RecX is a bacterial regulator of the recombinase RecA, and the target here was the protein from Bifidobacterium dentium, or possibly one domain of it. The site was a largely helical surface, with adjoining loops, that mixed acidic, basic and hydrophobic side chains.

Target sequence: MRLIDDEAYAQSAVRYCAARLMGRRGAVTELTRKGVDRVLAQRVCAEADSRGVFDDAAWELGRRTARKTAGMDLEVRRRRLWSAGGRKGHNPEILREIAQELFVEERD

The binder was a nanobody, numbered here sequentially along its chain rather than by an antibody scheme.

Starting sequence: EVQLVESGGGLVQAGGSLGLSCSASGLIVSTVANGWYRQAPGKQREFVARILRSGSTSYADTVKGRFTISRDNAKNTVYLQMNSLKPEDTAVYYCSSVTLSGDEYWGQGTLVTVSS

All structures and statements about binding came from computed predictions, not measurements. Each mutant was built on, and compared with, the current lead, initially the starting nanobody.

## Mutant 1: position 102

Gly102Asp, in CDR3, had a strongly negative predicted effect. The glycine backbone had hydrogen-bonded to target Arg67, whereas the mutant could not be placed reliably on RecX. Although aspartate might seem a natural partner for arginine, this position may have depended on glycine's small size or backbone freedom.

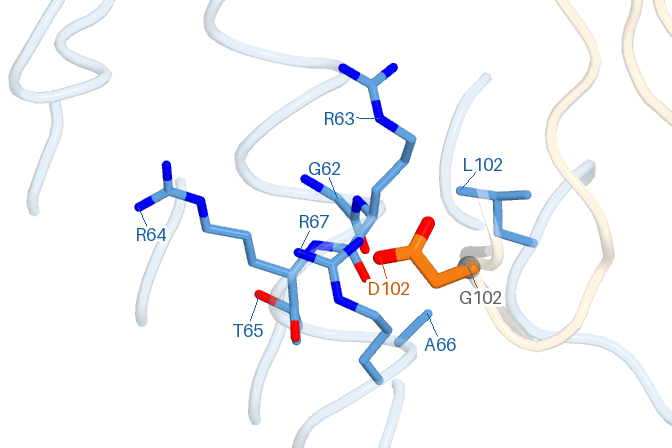
Gly102Asp is overlaid on the lead's pose near target Arg63 and Arg67, with the old side chain gray, the new one orange and target residues blue. Only one of the repeated predictions is pictured each time, with dashes for its possible hydrogen bonds; the description keeps to bonds found in a majority of the models.

## Mutant 2: position 33

The predicted effect of Ala33Asn, in CDR1, was also markedly negative. Alanine had rested against target Glu101, and with asparagine no dependable binding mode emerged. A larger, polar side chain may have crowded this contact.

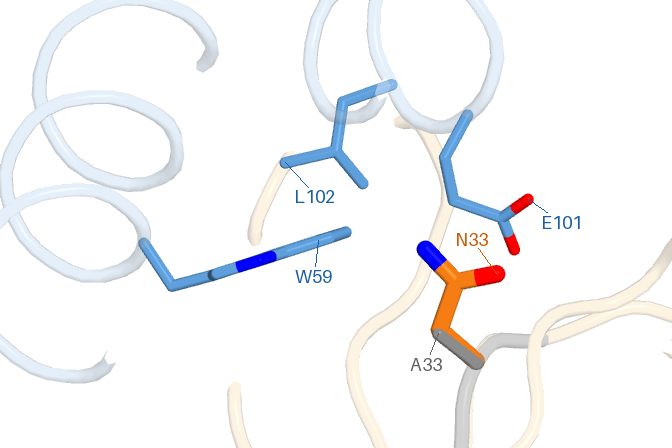
Ala33Asn is overlaid on the lead's pose beside target Trp59, Glu101 and Leu102.

## Mutant 3: position 31

Thr31Ser, in CDR1, had a large negative effect in the prediction. The threonine had made no consistent contact with RecX, yet removing its methyl group left the complex poorly defined. The contacts did not explain this result.

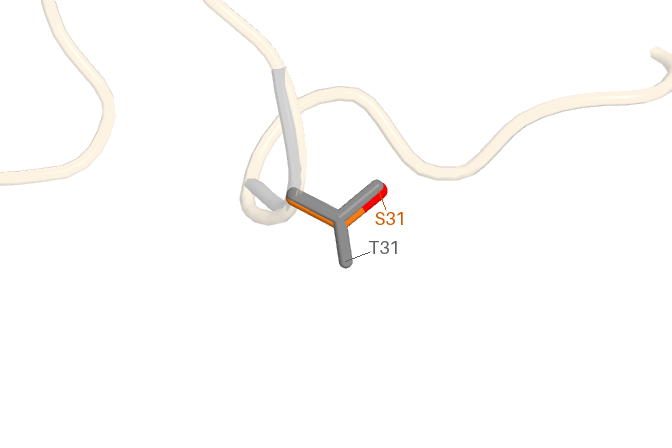
Thr31Ser is overlaid on the lead's pose, with no target residue near enough to draw.

## Mutant 4: position 100

For Leu100Arg, in CDR3, the predicted effect was positive, and the mutant became the current lead. Leucine had lain against target Glu106, while arginine packed against target Val104. This stretch of RecX was rich in acidic residues, so a long, positively charged side chain plausibly suited it better, although no salt bridge appeared in this model.

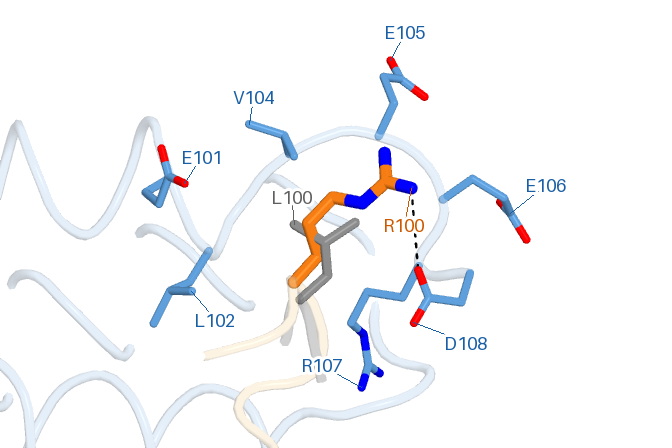
Leu100Arg is shown beside target Val104, Glu105 and Glu106.

## Mutant 5: positions 50, 100 and 101

Arg50His+Arg100Lys+Ser101Asn had a strongly negative predicted effect. In the lead, Arg50 of CDR2 formed a salt bridge with target Asp55 and packed against target Trp59. The mutant adopted a different pose, in which His50 only grazed target Arg67 and Ala70.

In CDR3, Lys100 met target Asp73 through packing and a backbone hydrogen bond, replacing the arginine's contact with target Val104. Position 101 remained marginal, moving from target Ala66 and Arg67 to Asp73 and Val76. Losing the Arg50 salt bridge could have released the original pose, but no mutation was isolated here.

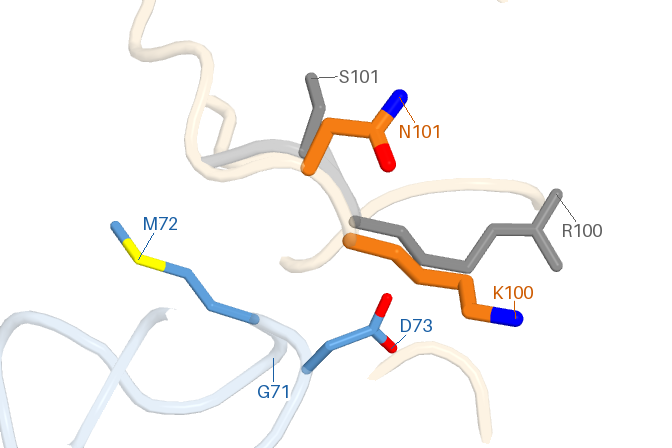
Arg100Lys and Ser101Asn are shown near target Gly71, Met72 and Asp73, with the old binder overlaid on the new pose.

## Mutant 6: positions 33, 50 and 102

Ala33Lys+Arg50Tyr+Gly102Tyr was sharply negative in its predicted effect. The original residues had contacted target Glu101, Asp55 with Trp59, and Arg67, respectively, and the mutant found no convincing placement. It enlarged two small interface residues and removed a salt-bridging charge, any of which might have been responsible.

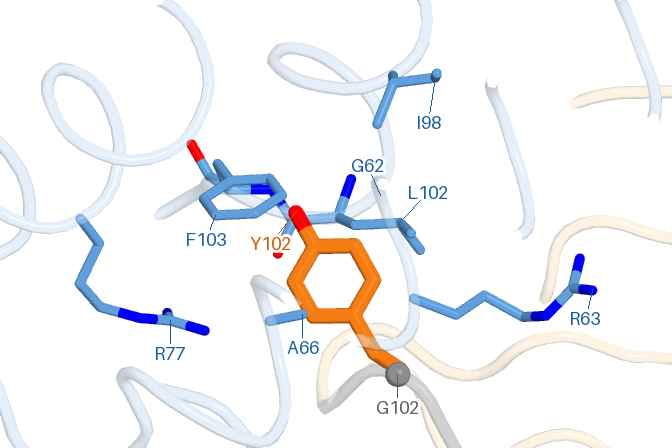
Gly102Tyr is overlaid on the lead's pose near target Arg63, Ala66 and Arg77.

## Mutant 7: position 98

Val98Phe, in CDR3, had a positive predicted effect and was carried forward. Valine had packed against target Arg63 and Leu102; phenylalanine kept these contacts and also reached target Trp59. The larger ring probably filled the space between these side chains more completely.

The nanobody framework adjusted as well. Its Tyr37 gained a hydrogen bond to target Asp56, while its Glu46, Phe47 and Thr62 lost packing against target Arg51, Gly52 and Ser50, respectively.

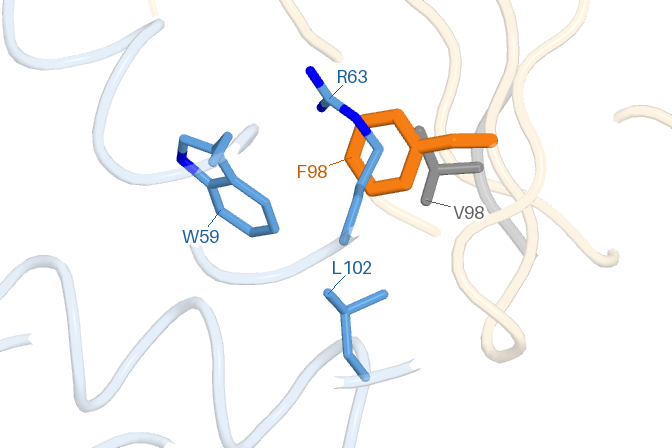
Val98Phe is shown with target Trp59, Arg63 and Leu102.

## Mutant 8: position 54

The predicted effect of Ser54Asn, in CDR2, was essentially neutral, and the lead was retained. Neither side chain engaged RecX consistently, which fitted the indifference to this polar exchange.

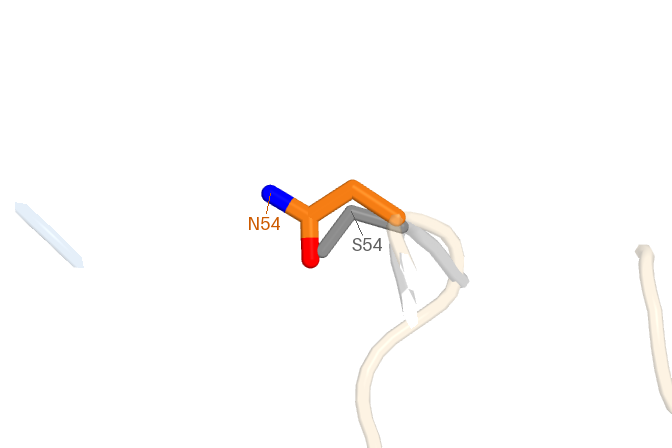
Ser54Asn is shown, with no target residue close enough to include.

## Mutant 9: positions 53, 102 and 104

Arg53Met+Gly102Lys+Glu104Pro produced a large negative effect in the prediction. Arg53, in CDR2, had held target Glu101 through a salt bridge, packing and hydrogen bonds involving the backbone. In CDR3, Gly102 had bonded to target Arg67, and Glu104 had paired with target Arg63. The mutant's position on RecX was uncertain. Methionine could not replace the arginine's charge, and lysine and proline may have distorted CDR3, but their contributions could not be separated.

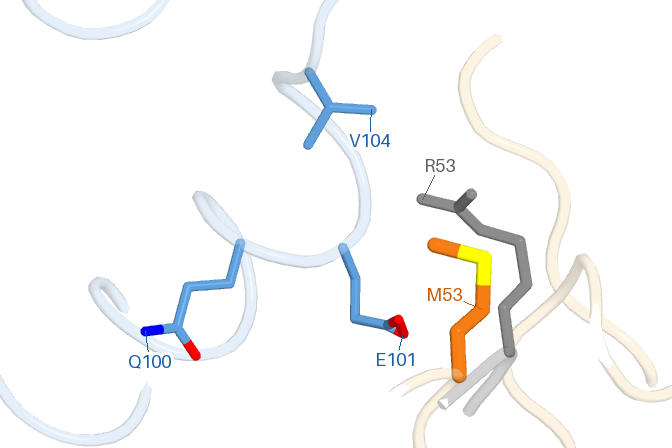
Arg53Met is shown beside target Gln100, Glu101 and Val104.

## Mutant 10: positions 50, 98 and 101

For Arg50Lys+Phe98Tyr+Ser101Val, the predicted effect was strongly negative. No trustworthy pose remained to replace the contacts of Arg50 with target Asp55 and Trp59, or of Phe98 with target Trp59, Arg63 and Leu102. Ser101 had only brushed RecX. Lysine kept the charge but lacked arginine's flat guanidinium group, and tyrosine added a hydroxyl to a packed ring. Either could have mattered, as could the valine.

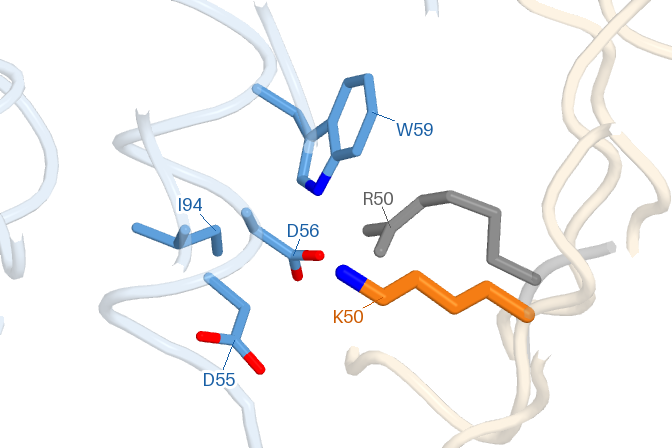
Arg50Lys is shown near target Asp55, Asp56 and Trp59.

## Mutant 11: position 100

Arg100Lys alone had a neutral predicted effect and was not adopted. In the current lead, arginine packed against target Glu106 and formed a salt bridge with it. Lysine preserved the bridge, and framework Glu46 regained its packing on target Arg51. Either positive side chain therefore seemed adequate, suggesting that this mutation was not the main problem in mutant 5.

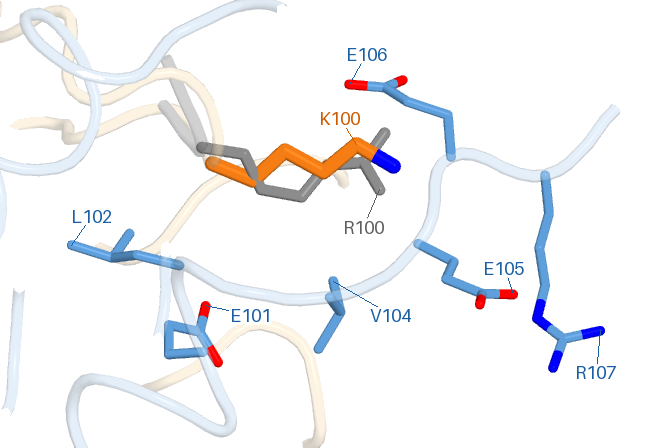
Arg100Lys is shown alongside target Val104, Glu105 and Glu106.

## Mutant 12: positions 28, 99 and 104

The predicted effect of Ile28Thr+Thr99Trp+Glu104Ala was positive, and all three mutations entered the current lead. Position 28, in CDR1, had no stable target contact before or after, and position 99, in CDR3, only skimmed target Leu102. Glu104 had formed a salt bridge with target Arg63 but sat near the like-charged target Glu60. Alanine kept the packing on Arg63 while giving up both the attraction and the repulsion.

In the framework, Gln44 gained packing on target Val53, and Arg45 formed a salt bridge with target Asp56, although it also approached the like-charged target Arg63. The Tyr37 hydrogen bond to target Asp56 disappeared, as did the packing of binder Ala60 on target Arg51 and of Phe98 on target Leu102. Relief of repulsion was a plausible explanation, but no single mutation could be credited.

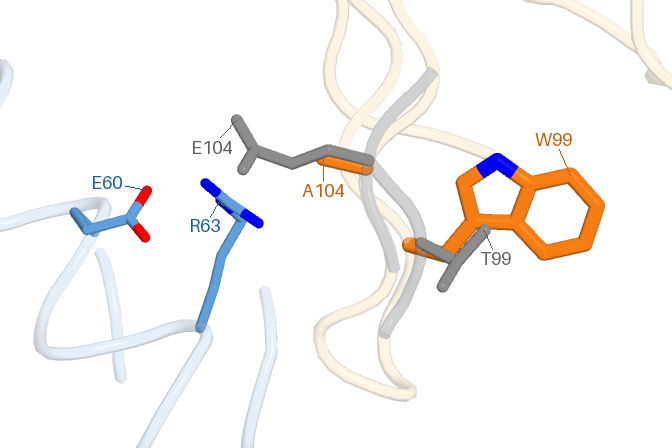
Glu104Ala and Thr99Trp are shown with target Glu60 and Arg63.

## Mutant 13: position 58

Ser58Glu, in CDR2, had a markedly negative predicted effect. Serine had hydrogen-bonded to target Glu97, and glutamate instead set a negative charge beside it, probably causing repulsion. The framework contacts of Gln44 and Arg45 were also lost, although Tyr37 recovered its hydrogen bond to target Asp56.

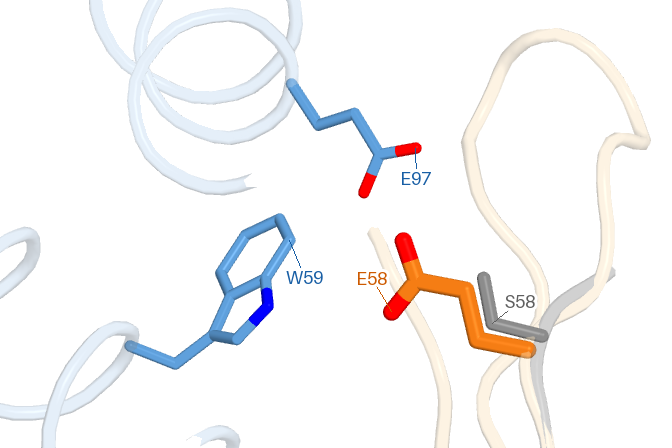
Ser58Glu is shown next to target Trp59 and Glu97.

## Mutant 14: position 102

With Gly102Tyr on its own, the predicted effect was strongly negative. The glycine backbone had bonded to target Arg63 and Arg67. Tyrosine kept the Arg67 bond but not the Arg63 bond, packed against target Ala66 and hydrogen-bonded to target Arg77. Neighbouring Asp103 gained a salt bridge with target Arg67.

However, framework Gln44 left target Val53, and Phe47 lost a backbone hydrogen bond with target Gly52. Accommodating the ring may have shifted the whole nanobody, consistent with the poor showing of every replacement tried for this glycine.

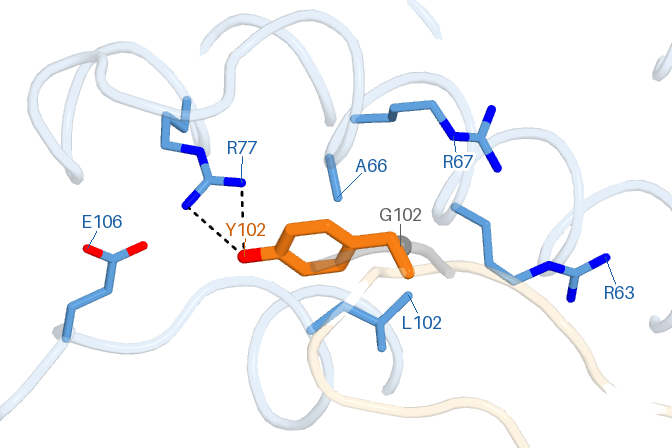
Gly102Tyr is shown among target Arg63, Ala66, Arg67 and Arg77.

## Mutant 15: positions 31, 33 and 99

Thr31Ser+Ala33Gly+Trp99Thr had a large negative predicted effect. Position 31 still made no persistent contact, and position 99 remained at the fringe of target Leu102. Gly33 replaced alanine's packing on target Glu101 with a backbone hydrogen bond. Phe98 regained target Leu102, but the Gln44 packing on target Val53 and the Phe47 bond to target Gly52 were lost. Thr31Ser had been unfavourable alone in mutant 3, so the decline could not be assigned to the loss of alanine or tryptophan.

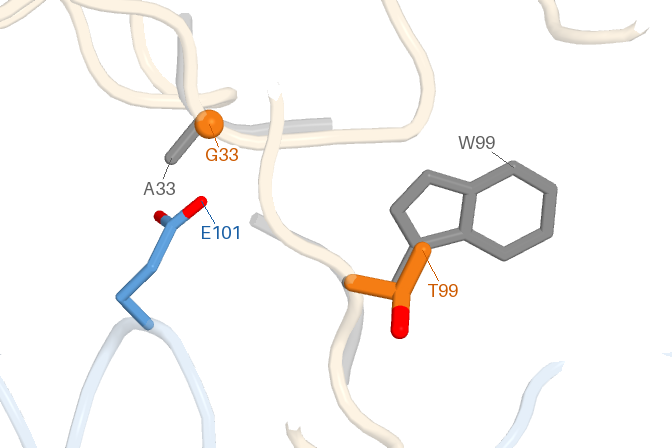
Ala33Gly and Trp99Thr are shown with target Glu101.

## Mutant 16: position 103

The predicted effect of Asp103Asn, in CDR3, was negligible, and the lead stood. Both residues made only glancing contact with target Arg63 and Arg67, so the negative charge apparently contributed little.

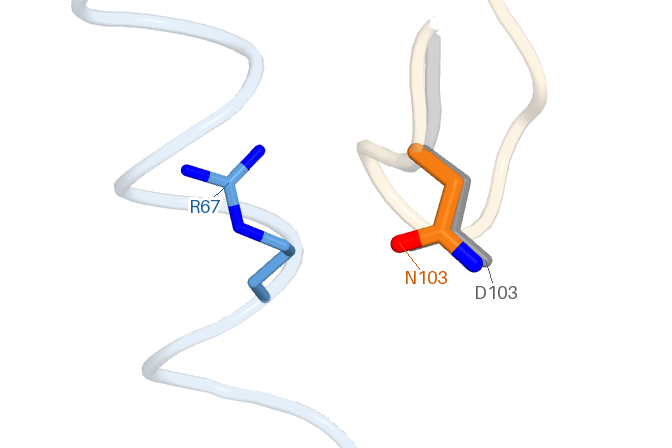
Asp103Asn is shown near target Arg67.

## The resulting design and the preferences of RecX

The best design was mutant 12, which carried Ile28Thr+Val98Phe+Thr99Trp+Leu100Arg+Glu104Ala. Its interface was modelled with confidence, and its predicted binding was far better than that of the starting nanobody.

Final sequence: EVQLVESGGGLVQAGGSLGLSCSASGLTVSTVANGWYRQAPGKQREFVARILRSGSTSYADTVKGRFTISRDNAKNTVYLQMNSLKPEDTAVYYCSSFWRSGDAYWGQGTLVTVSS

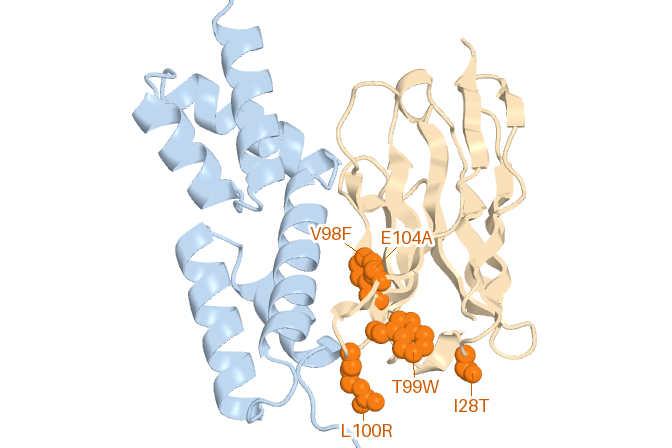
The whole final complex is shown with the target pale blue, the binder pale orange and side chains that differ from the start as orange spheres.

The predictions favoured a binder that met the acidic residues of RecX with positive or neutral polar groups. In CDR2, Arg50 paired with target Asp55 and Glu97, Arg53 paired with target Glu101, and Ser58 hydrogen-bonded to target Glu97. Both arginines were replaced only in combinations, so their importance was inferred. Binder Leu52 and Phe98 covered target Trp59, with phenylalanine preferred to valine at 98. Position 100 favoured arginine or lysine near the target's acidic tail. The framework extended the interface, with Arg45 and Glu46 forming salt bridges to target Asp56 and Arg51, and Phe47, Asp61 and Thr62 bonding to the backbone of target Gly52 or Ser50.

Small residues were favoured where the binder approached closely: alanine at 33, against target Glu101, and glycine at 102, against target Arg63 and Arg67. Alanine at 104 was compatible with the best interface, and positions 54 and 103 tolerated asparagine. The predictions argued against enlarging binder residues 33 or 102, placing an acid beside target Glu97, or changing binder Thr31 to serine, despite its lack of a steady target contact.